The starting design is a nanobody of 125 residues, set against a DUF4089 domain-containing protein from Azospirillum, possibly just one domain of it.

Target: MPIRYDADLARFEAACTVEDALPLAEWLEATAVPRVDLSACTELHTALLQLLMAARPVVAAGPEDAFLGRVIPLPPTGP

Starting nanobody: QVQLVETGGGLVQAGGSLRLSCAASGRTSIIFAMAWFRQAPGTEREFVALITLFGSTDYADSVKGRFVISRDNDKNMAYLQMNSLKSEDTAIYYCGAVVLDGGFLRLYGGGFHYWGQGTQVTVSS

Predicted complex (target, then binder):
Amino acid sequence: MPIRYDADLARFEAACTVEDALPLAEWLEATAVPRVDLSACTELHTALLQLLMAARPVVAAGPEDAFLGRVIPLPPTGP
Amino acid sequence: QVQLVETGGGLVQAGGSLRLSCAASGRTSIIFAMAWFRQAPGTEREFVALITLFGSTDYADSVKGRFVISRDNDKNMAYLQMNSLKSEDTAIYYCGAVVLDGGFLRLYGGGFHYWGQGTQVTVSS
Repeated sequence: MPIRYDADLARFEAACTVEDALPLAEWLEATAVPRVDLSACTELHTALLQLLMAARPVVAAGPEDAFLGRVIPLPPTGP
Repeated sequence: QVQLVETGGGLVQAGGSLRLSCAASGRTSIIFAMAWFRQAPGTEREFVALITLFGSTDYADSVKGRFVISRDNDKNMAYLQMNSLKSEDTAIYYCGAVVLDGGFLRLYGGGFHYWGQGTQVTVSS
């Protein structure tokens, strides 16, 4: 599975697809202070990104990818 | 393939305003995000602002309250309204884009795989 869950941390590995969306949504809802590790993620389906932007988990580790680290903390739409 | 072209750069006095435009063209790519970066001589390129397809925005601390990013999704345009310009804002401004491929973001190169040639902004005191 490209997303591995370990208590309050989800590790995204390689290509994360739309098939990962339901388990991710369920884990995000069940986890009080979710944390994500994006350092090994190479491809991310936009459905998963939208879940991350809605839940705004702590980005515990990221690649040098400035884009994901900037957008995940943002509110879903402007003001 | 996405091609980005910046316009609107120029010379302006401190305290003045400029509006930069970035036109995106190309086949079949959905542009998830457009952003502005800038680079002054002898420095690394730095982030200025971004806007997503859904209207979420982020700004570098140094420009918050002075710069406003916007986009027109129908025209594939992004705009950077720069107000209260300072000499420290002098730089080449680059437009970058994050595109979707088959619904996916490709994360190599920081996600921004397409860049314009840049437009010079010079703020005189």

Numbering runs sequentially along each chain rather than following an antibody scheme. All structures here are computed, and every binding outcome is judged from those models, not measured.

The nanobody's third binding loop, CDR3, lies along a target strand, with Gly103, Leu105 and Leu107 forming backbone hydrogen bonds to the target's Thr46, Leu44 and Thr42. Its Phe104 rests against the target's Thr17, Glu43, Leu44 and His45, and its Arg106 pairs with Glu43. Several nonpolar binder side chains gather around Phe67 on a target helix, while Asp58 in CDR2 forms a salt bridge with the target's Arg70. Every edit below is to the binder.

How would binding shift with Leu50 to Val, Gly55 to Phe and Gly110 to Ile? It would probably stay about the same, so the starting design remains the best design so far. The shorter Val50 still meets the target's Arg70 but no longer Val71. Phe55 finds no lasting partner and Ile110 only grazes the target's Asp65, so the pose moves without the added bulk finding much use.

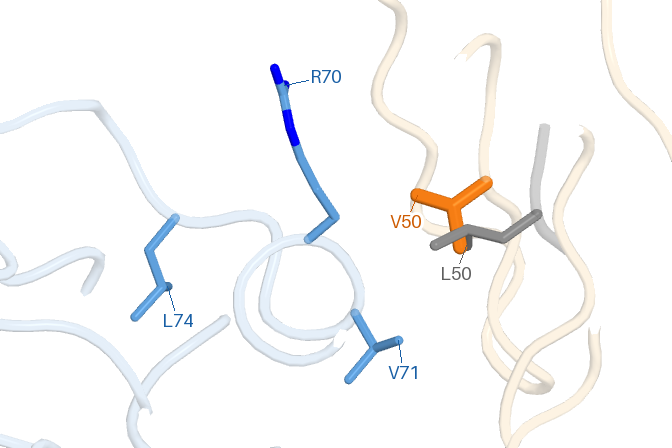
Leu50 to Val near the target's Arg70, Val71 and Leu74, with the old side chain gray, the new one orange and target residues blue. Each close-up shows one of several predicted models, with close polar atoms joined by dashes; some don't hold up in repeat predictions, and the text doesn't count them.

After Ala33 to Asp, Leu100 to Ile and Gly111 to Ala, does predicted binding go down? No, it stays roughly level, and the edits are set aside. Position 33 trades the target's Phe67 for Val71 as the pose shifts. Ile100 touches the target's Thr46 as leucine did, and position 111 still has no steady partner.

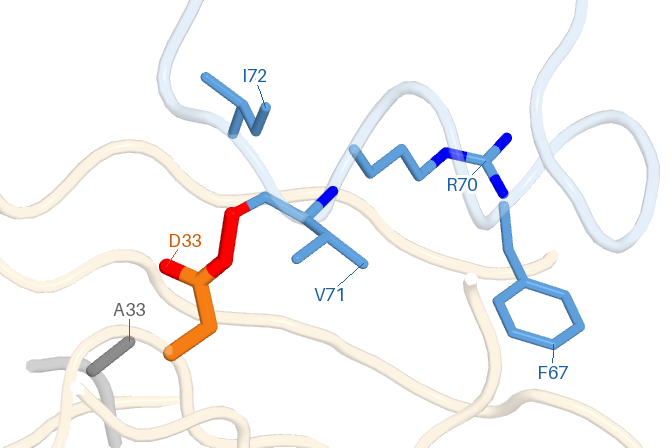
Ala33 to Asp beside the target's Phe67, Arg70, Val71 and Ile72.

Would Leu100 to Arg, Phe104 to Arg and Phe112 to Leu be a step backward? Yes, a large one in the prediction, which no longer places the binder reliably. Leu100 had rested on the target's Thr46, Phe104 on its strand and Phe112 on its Phe67. Putting charges where two nonpolar side chains sat is a plausible cause, though no single edit can be blamed.

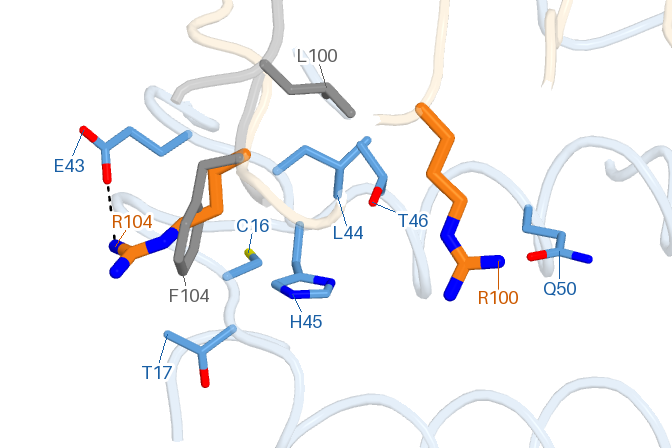
Phe104 to Arg and Leu100 to Arg, with the target's Thr17, Glu43, His45 and Thr46.

What would Phe54 to Leu, Phe104 to Gly and Gly110 to Asn do to binding? It would likely weaken sharply, and again no trustworthy pose emerges. Positions 54 and 110 had only brushed the target, so suspicion falls on Gly104, which has no side chain to cover the strand.

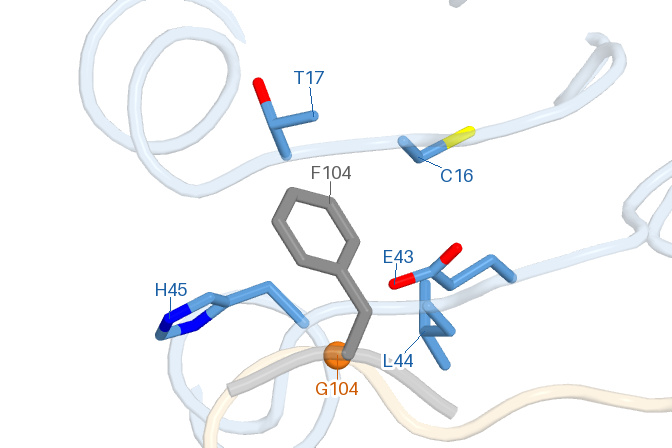
Phe104 to Gly beside the target's Thr17, Glu43, Leu44 and His45.

With Phe32 to Pro, Leu105 to Tyr and Leu107 to Ala, does computed binding fall? Yes, it falls. Pro32 gives up the target's Leu49 and nearly loses Phe67, while Ala107 cannot reach Cys41 or Leu68. Tyr105 adds a hydrogen bond to the target's Asp65, and both edited CDR3 positions keep their backbone bonds, but these apparently cannot make up for the lost nonpolar contact.

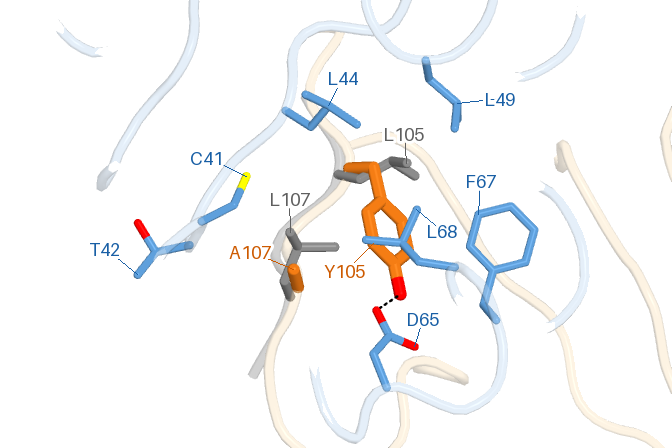
Leu105 to Tyr and Leu107 to Ala, with the target's Cys41, Thr42, Leu44, Asp65, Phe67 and Leu68.

Would Phe54 to Trp and Phe112 to Arg set the binder back? No, they are a predicted step forward, and both are kept. Where Phe54 skimmed the target's Pro76 and Thr77, the broader Trp54 lies against Gln50 and Met53 on a helix. Arg112 leaves the target's Phe67 for Leu68 and a salt bridge with Asp65. The pose also shifts, and either edit could be responsible for the gain.

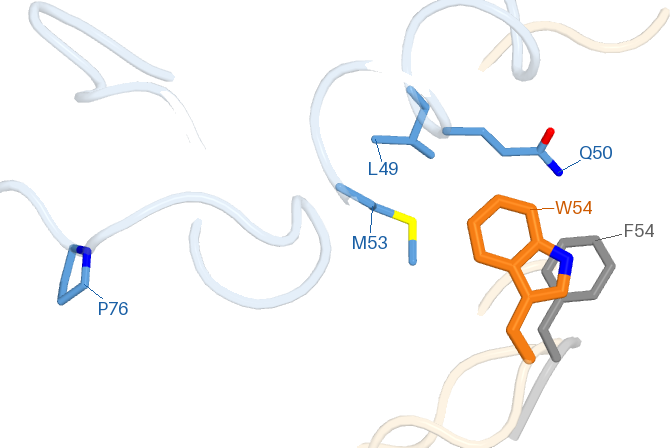
Phe54 to Trp among the target's Leu49, Gln50, Met53 and Pro76.

How would binding respond to Trp54 to Thr, Tyr59 to Ile and Val98 to Phe? It would probably become much weaker. The small Thr54 loses the target's helix, and Ile59 loses a faint touch on Arg70. Phe98 keeps the target's Phe67 but not Leu68, and the binder's Arg112 loses its salt bridge, perhaps because the new ring crowds that area.

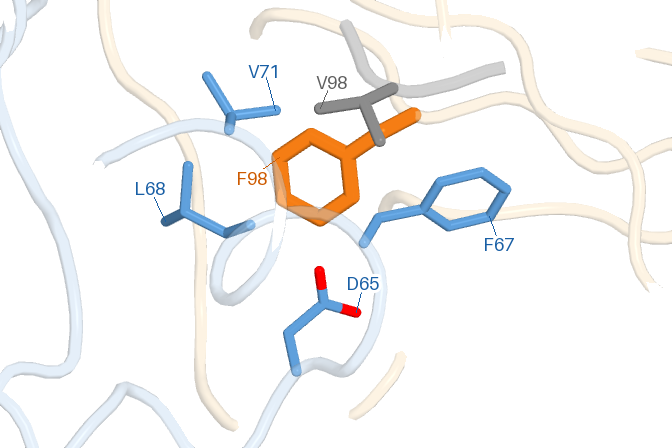
Val98 to Phe near the target's Asp65, Phe67, Leu68 and Val71.

Do Ser56 to Asn, Phe104 to Met and Tyr108 to Ser lower predicted binding? No, it rises, and this becomes the best design so far. Met104 covers the same target residues as phenylalanine, suggesting that a flexible nonpolar chain can replace the ring. Ser108 retains the target's Thr42, and Asn56 begins to brush Met53, Pro76 and Thr77. The binder's Trp54 also reaches Thr46, but these modest changes do not reveal which edit helps.

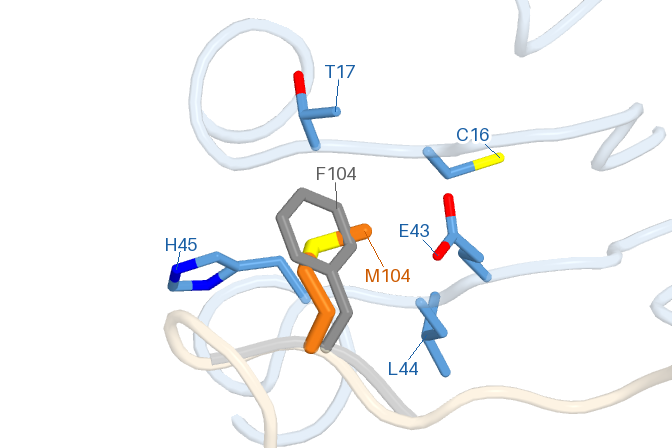
Phe104 to Met against the target's Thr17, Glu43, Leu44 and His45.

Would Ala33 to Ile, Thr52 to Leu and Gly111 to Pro be a step backward? Yes, modelled binding worsens greatly. Ile33 firms up a marginal contact with the target's Phe67, and position 52, previously without a partner, reaches Val71. However, the binder's Phe32, Phe37 and Val98 lose contacts on that helix. Pro111 makes no steady contact and may stiffen CDR3 into an unhelpful shape.

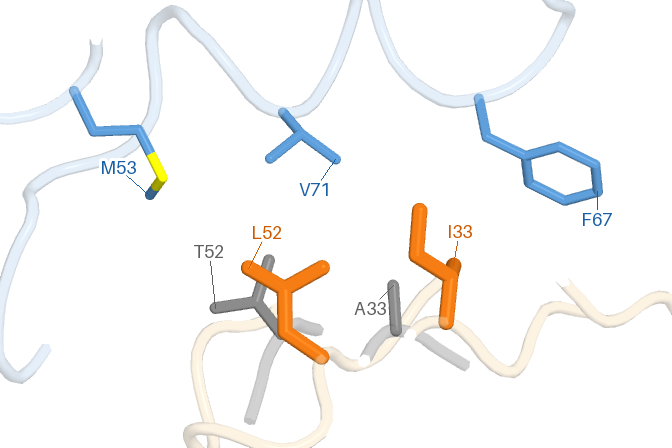
Ala33 to Ile and Thr52 to Leu, with the target's Met53, Phe67 and Val71.

Where would Ala33 to Ile and Gly103 to Asp take binding? It would likely drop a long way. Asp103 preserves the backbone bonds to the target's Thr46 and adds contact with His45, while Ile33 settles on Val71. The binder's Phe32, Ala35 and Phe37 lose helix contacts. Glycine may allow a bend at 103 that aspartate resists, but this pair cannot establish that.

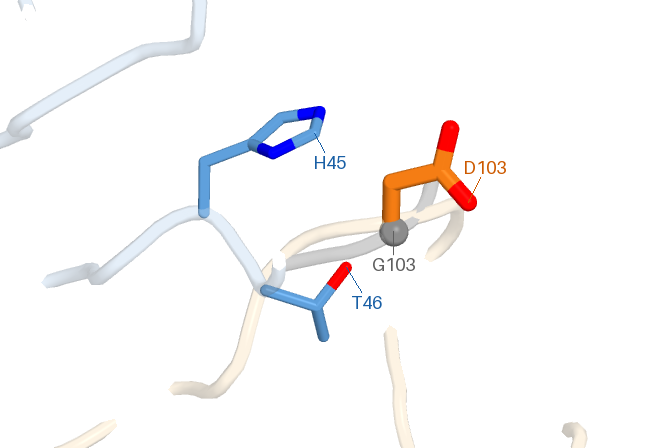
Gly103 to Asp beside the target's His45 and Thr46.

After Ala33 to Ile, Thr52 to Leu and Gly103 to Asp, does predicted binding go down? Yes, though less steeply than in the previous round. Asp103 makes the same contacts, Ile33 only grazes the target's Val71, and Leu52 finds Met53. Leu52 is the sole difference between the two rounds, so it seems to help in this setting.

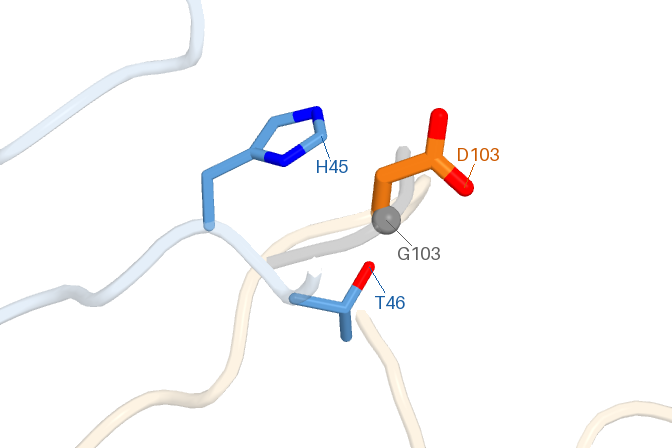
Gly103 to Asp, shown with the target's His45 and Thr46.

Would Trp54 to Tyr, Leu107 to Met and Ser108 to Gln cost the binder ground? Yes, a great deal in the model. Tyr54 hydrogen-bonds to the target's Gln50 but abandons Thr46, Leu49 and Met53. Met107 exchanges the target's Leu68 and Ile72 for Glu43, Leu44 and Pro63, and Gln108 bonds to the backbone of Ser39 and Cys41. The new polar bonds seem a poor trade for the lost helix packing.

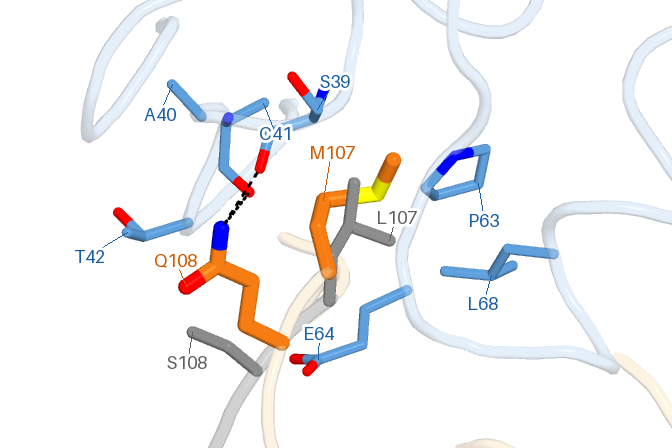
Leu107 to Met and Ser108 to Gln, with the target's Ser39, Cys41, Thr42, Pro63 and Leu68.

How would binding shift with Val98 to Leu, Leu107 to Tyr and Ser108 to Gly? It would probably weaken severely. Leu98 keeps the target's Phe67 and Leu68, and Gly108 swaps side-chain contact with Thr42 for a backbone bond. Tyr107 loses the target's Ile72 but spreads onto Glu43, Pro63 and Asp65 and bonds to Cys41. The contacts do not readily explain the drop.

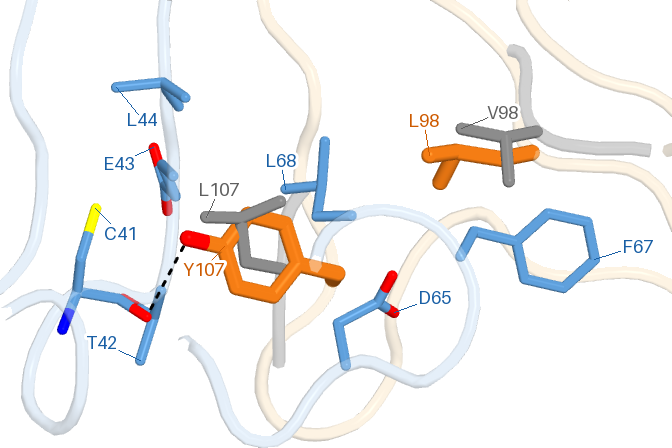
Leu107 to Tyr and Val98 to Leu, with the target's Cys41, Thr42, Asp65, Phe67 and Leu68.

With Ala33 to Ile, Thr52 to Leu and Arg112 to Val, does computed binding decline? No, it improves, and all three edits are carried forward. Val112 gives up the salt bridge with the target's Asp65 and joins Ile33 against Phe67, which the binder's Phe47 and Leu50 now reach too. Leu52 gains the target's Val71 and Leu74. Nonpolar side chains appear to suit this helix, and the earlier setbacks with Ile33 and Leu52 may reflect the accompanying Pro111 or Asp103.

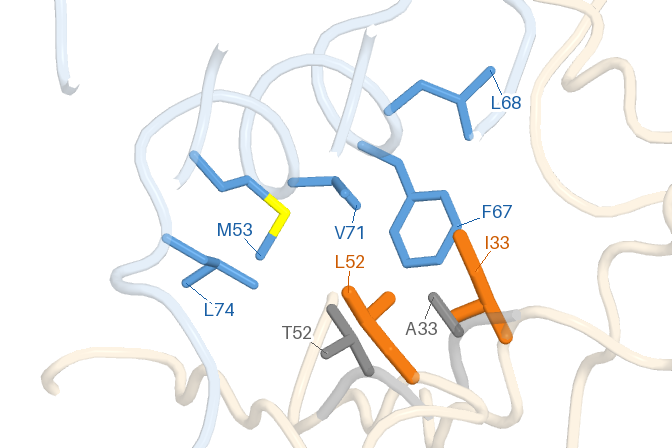
Ala33 to Ile and Thr52 to Leu near the target's Met53, Phe67, Val71 and Leu74.

Would Ile33 to Leu and Asn56 to Leu be a step backward? Yes, predicted binding is far poorer. Leu33 keeps the target's Phe67 and adds Val71, although the binder's Leu52 loses Val71. Asn56 had come to rest on the target's Met53 and Thr77 and to hydrogen-bond with the backbone of Pro75. Leucine's side chain cannot make that bond and only skims Met53, which may explain the loss.

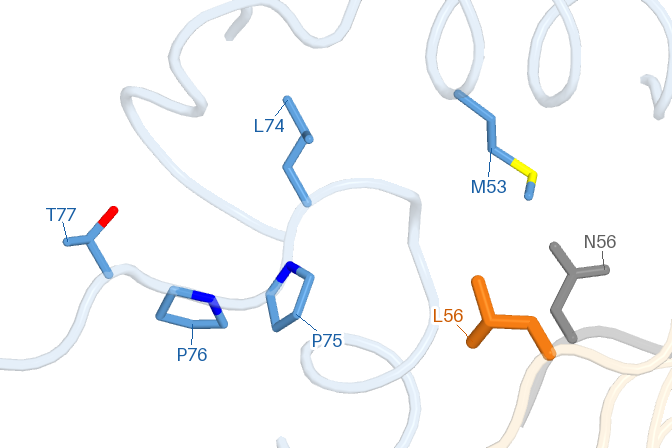
Asn56 to Leu beside the target's Met53, Pro75, Pro76 and Thr77.

What would Trp54 to Leu and Val112 to Phe do to binding? It would likely weaken considerably. Trp54 had spanned the target's Thr46, Leu49, Gln50 and Met53, whereas Leu54 merely brushes Thr77, so being nonpolar seems insufficient here. Phe112 still meets the target's Phe67, but the binder's Ala35 and Phe37 no longer do.

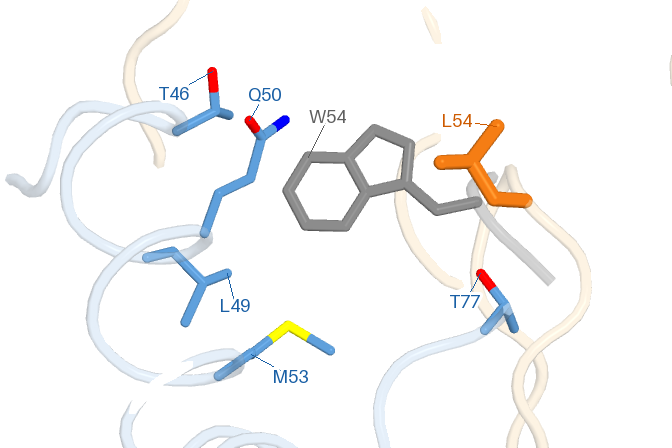
Trp54 to Leu, with the target's Thr46, Leu49, Gln50, Met53 and Thr77.

Do Asp58 to Asn, Gly102 to Pro and Gly110 to Leu reduce predicted binding? Yes, by a wide margin. The neutral Asn58 turns the salt bridge with the target's Arg70 into an ordinary hydrogen bond. Pro102 loses a light touch on His45, and Leu110 reaches the target's Phe67 as the binder's Ile33 leaves it. Both the missing charge and a less flexible loop could contribute.

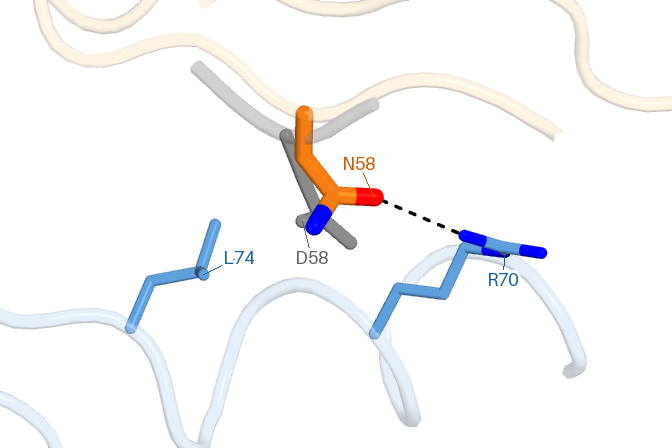
Asp58 to Asn near the target's Arg70 and Leu74.

Would Leu100 to Val, Gly103 to Leu and Leu107 to Thr set the binder back? Yes, modelled binding worsens greatly. Val100 barely reaches the target's Thr46, while Leu103 keeps the backbone bonds to it. The short, polar Thr107 holds the target's Thr42 and touches Asp65 but loses Cys41, Leu44, Pro63 and Leu68, probably leaving a largely nonpolar hollow underfilled.

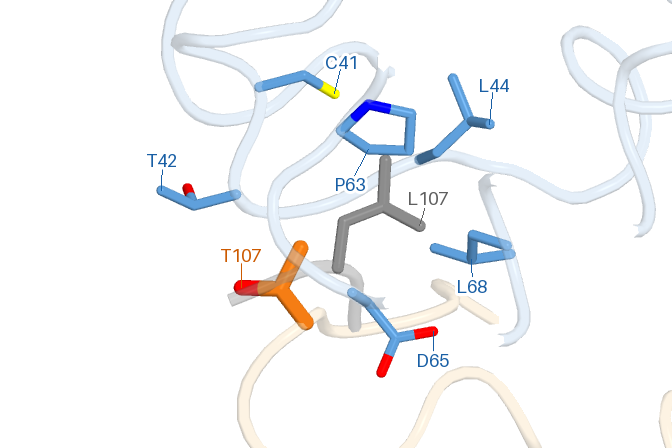
Leu107 to Thr among the target's Cys41, Thr42, Leu44, Pro63, Asp65 and Leu68.

The best design overall therefore comes from the fourteenth round and carries Ile33, Leu52, Trp54, Asn56, Met104, Ser108 and Val112. It is predicted to bind far better than the starting nanobody, with a confidently modelled interface.

Final nanobody: QVQLVETGGGLVQAGGSLRLSCAASGRTSIIFIMAWFRQAPGTEREFVALILLWGNTDYADSVKGRFVISRDNDKNMAYLQMNSLKSEDTAIYYCGAVVLDGGMLRLSGGGVHYWGQGTQVTVSS

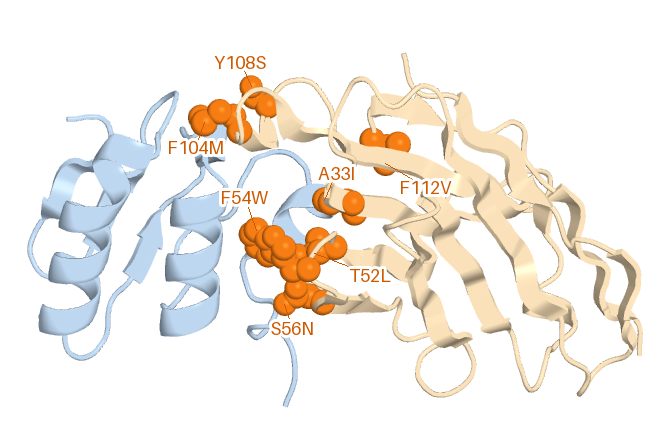
The whole final complex, with the target pale blue, the binder pale orange and side chains that differ from the start as orange spheres.

For this target, the predictions favor a CDR3 that pairs its backbone with the target's Thr42, Leu44 and Thr46, with a sizeable nonpolar side chain such as methionine or phenylalanine at binder position 104 and leucine at 107. They favor aliphatic side chains at binder positions 33, 52 and 112 around the target's Phe67, Val71 and Leu74, and a broad tryptophan at 54 across the helix bearing Leu49, Gln50 and Met53. The favored polar partners are the binder's Asp58 for Arg70 and its Asn56 for the backbone of Pro75.

They disfavor designs that shrink Trp54, replace Leu107 or Gly103, put arginine or glycine at 104, add proline to CDR3, or trade nonpolar packing for extra hydrogen bonds. Because the edits come in groups, each preference is an inference about the combinations tried.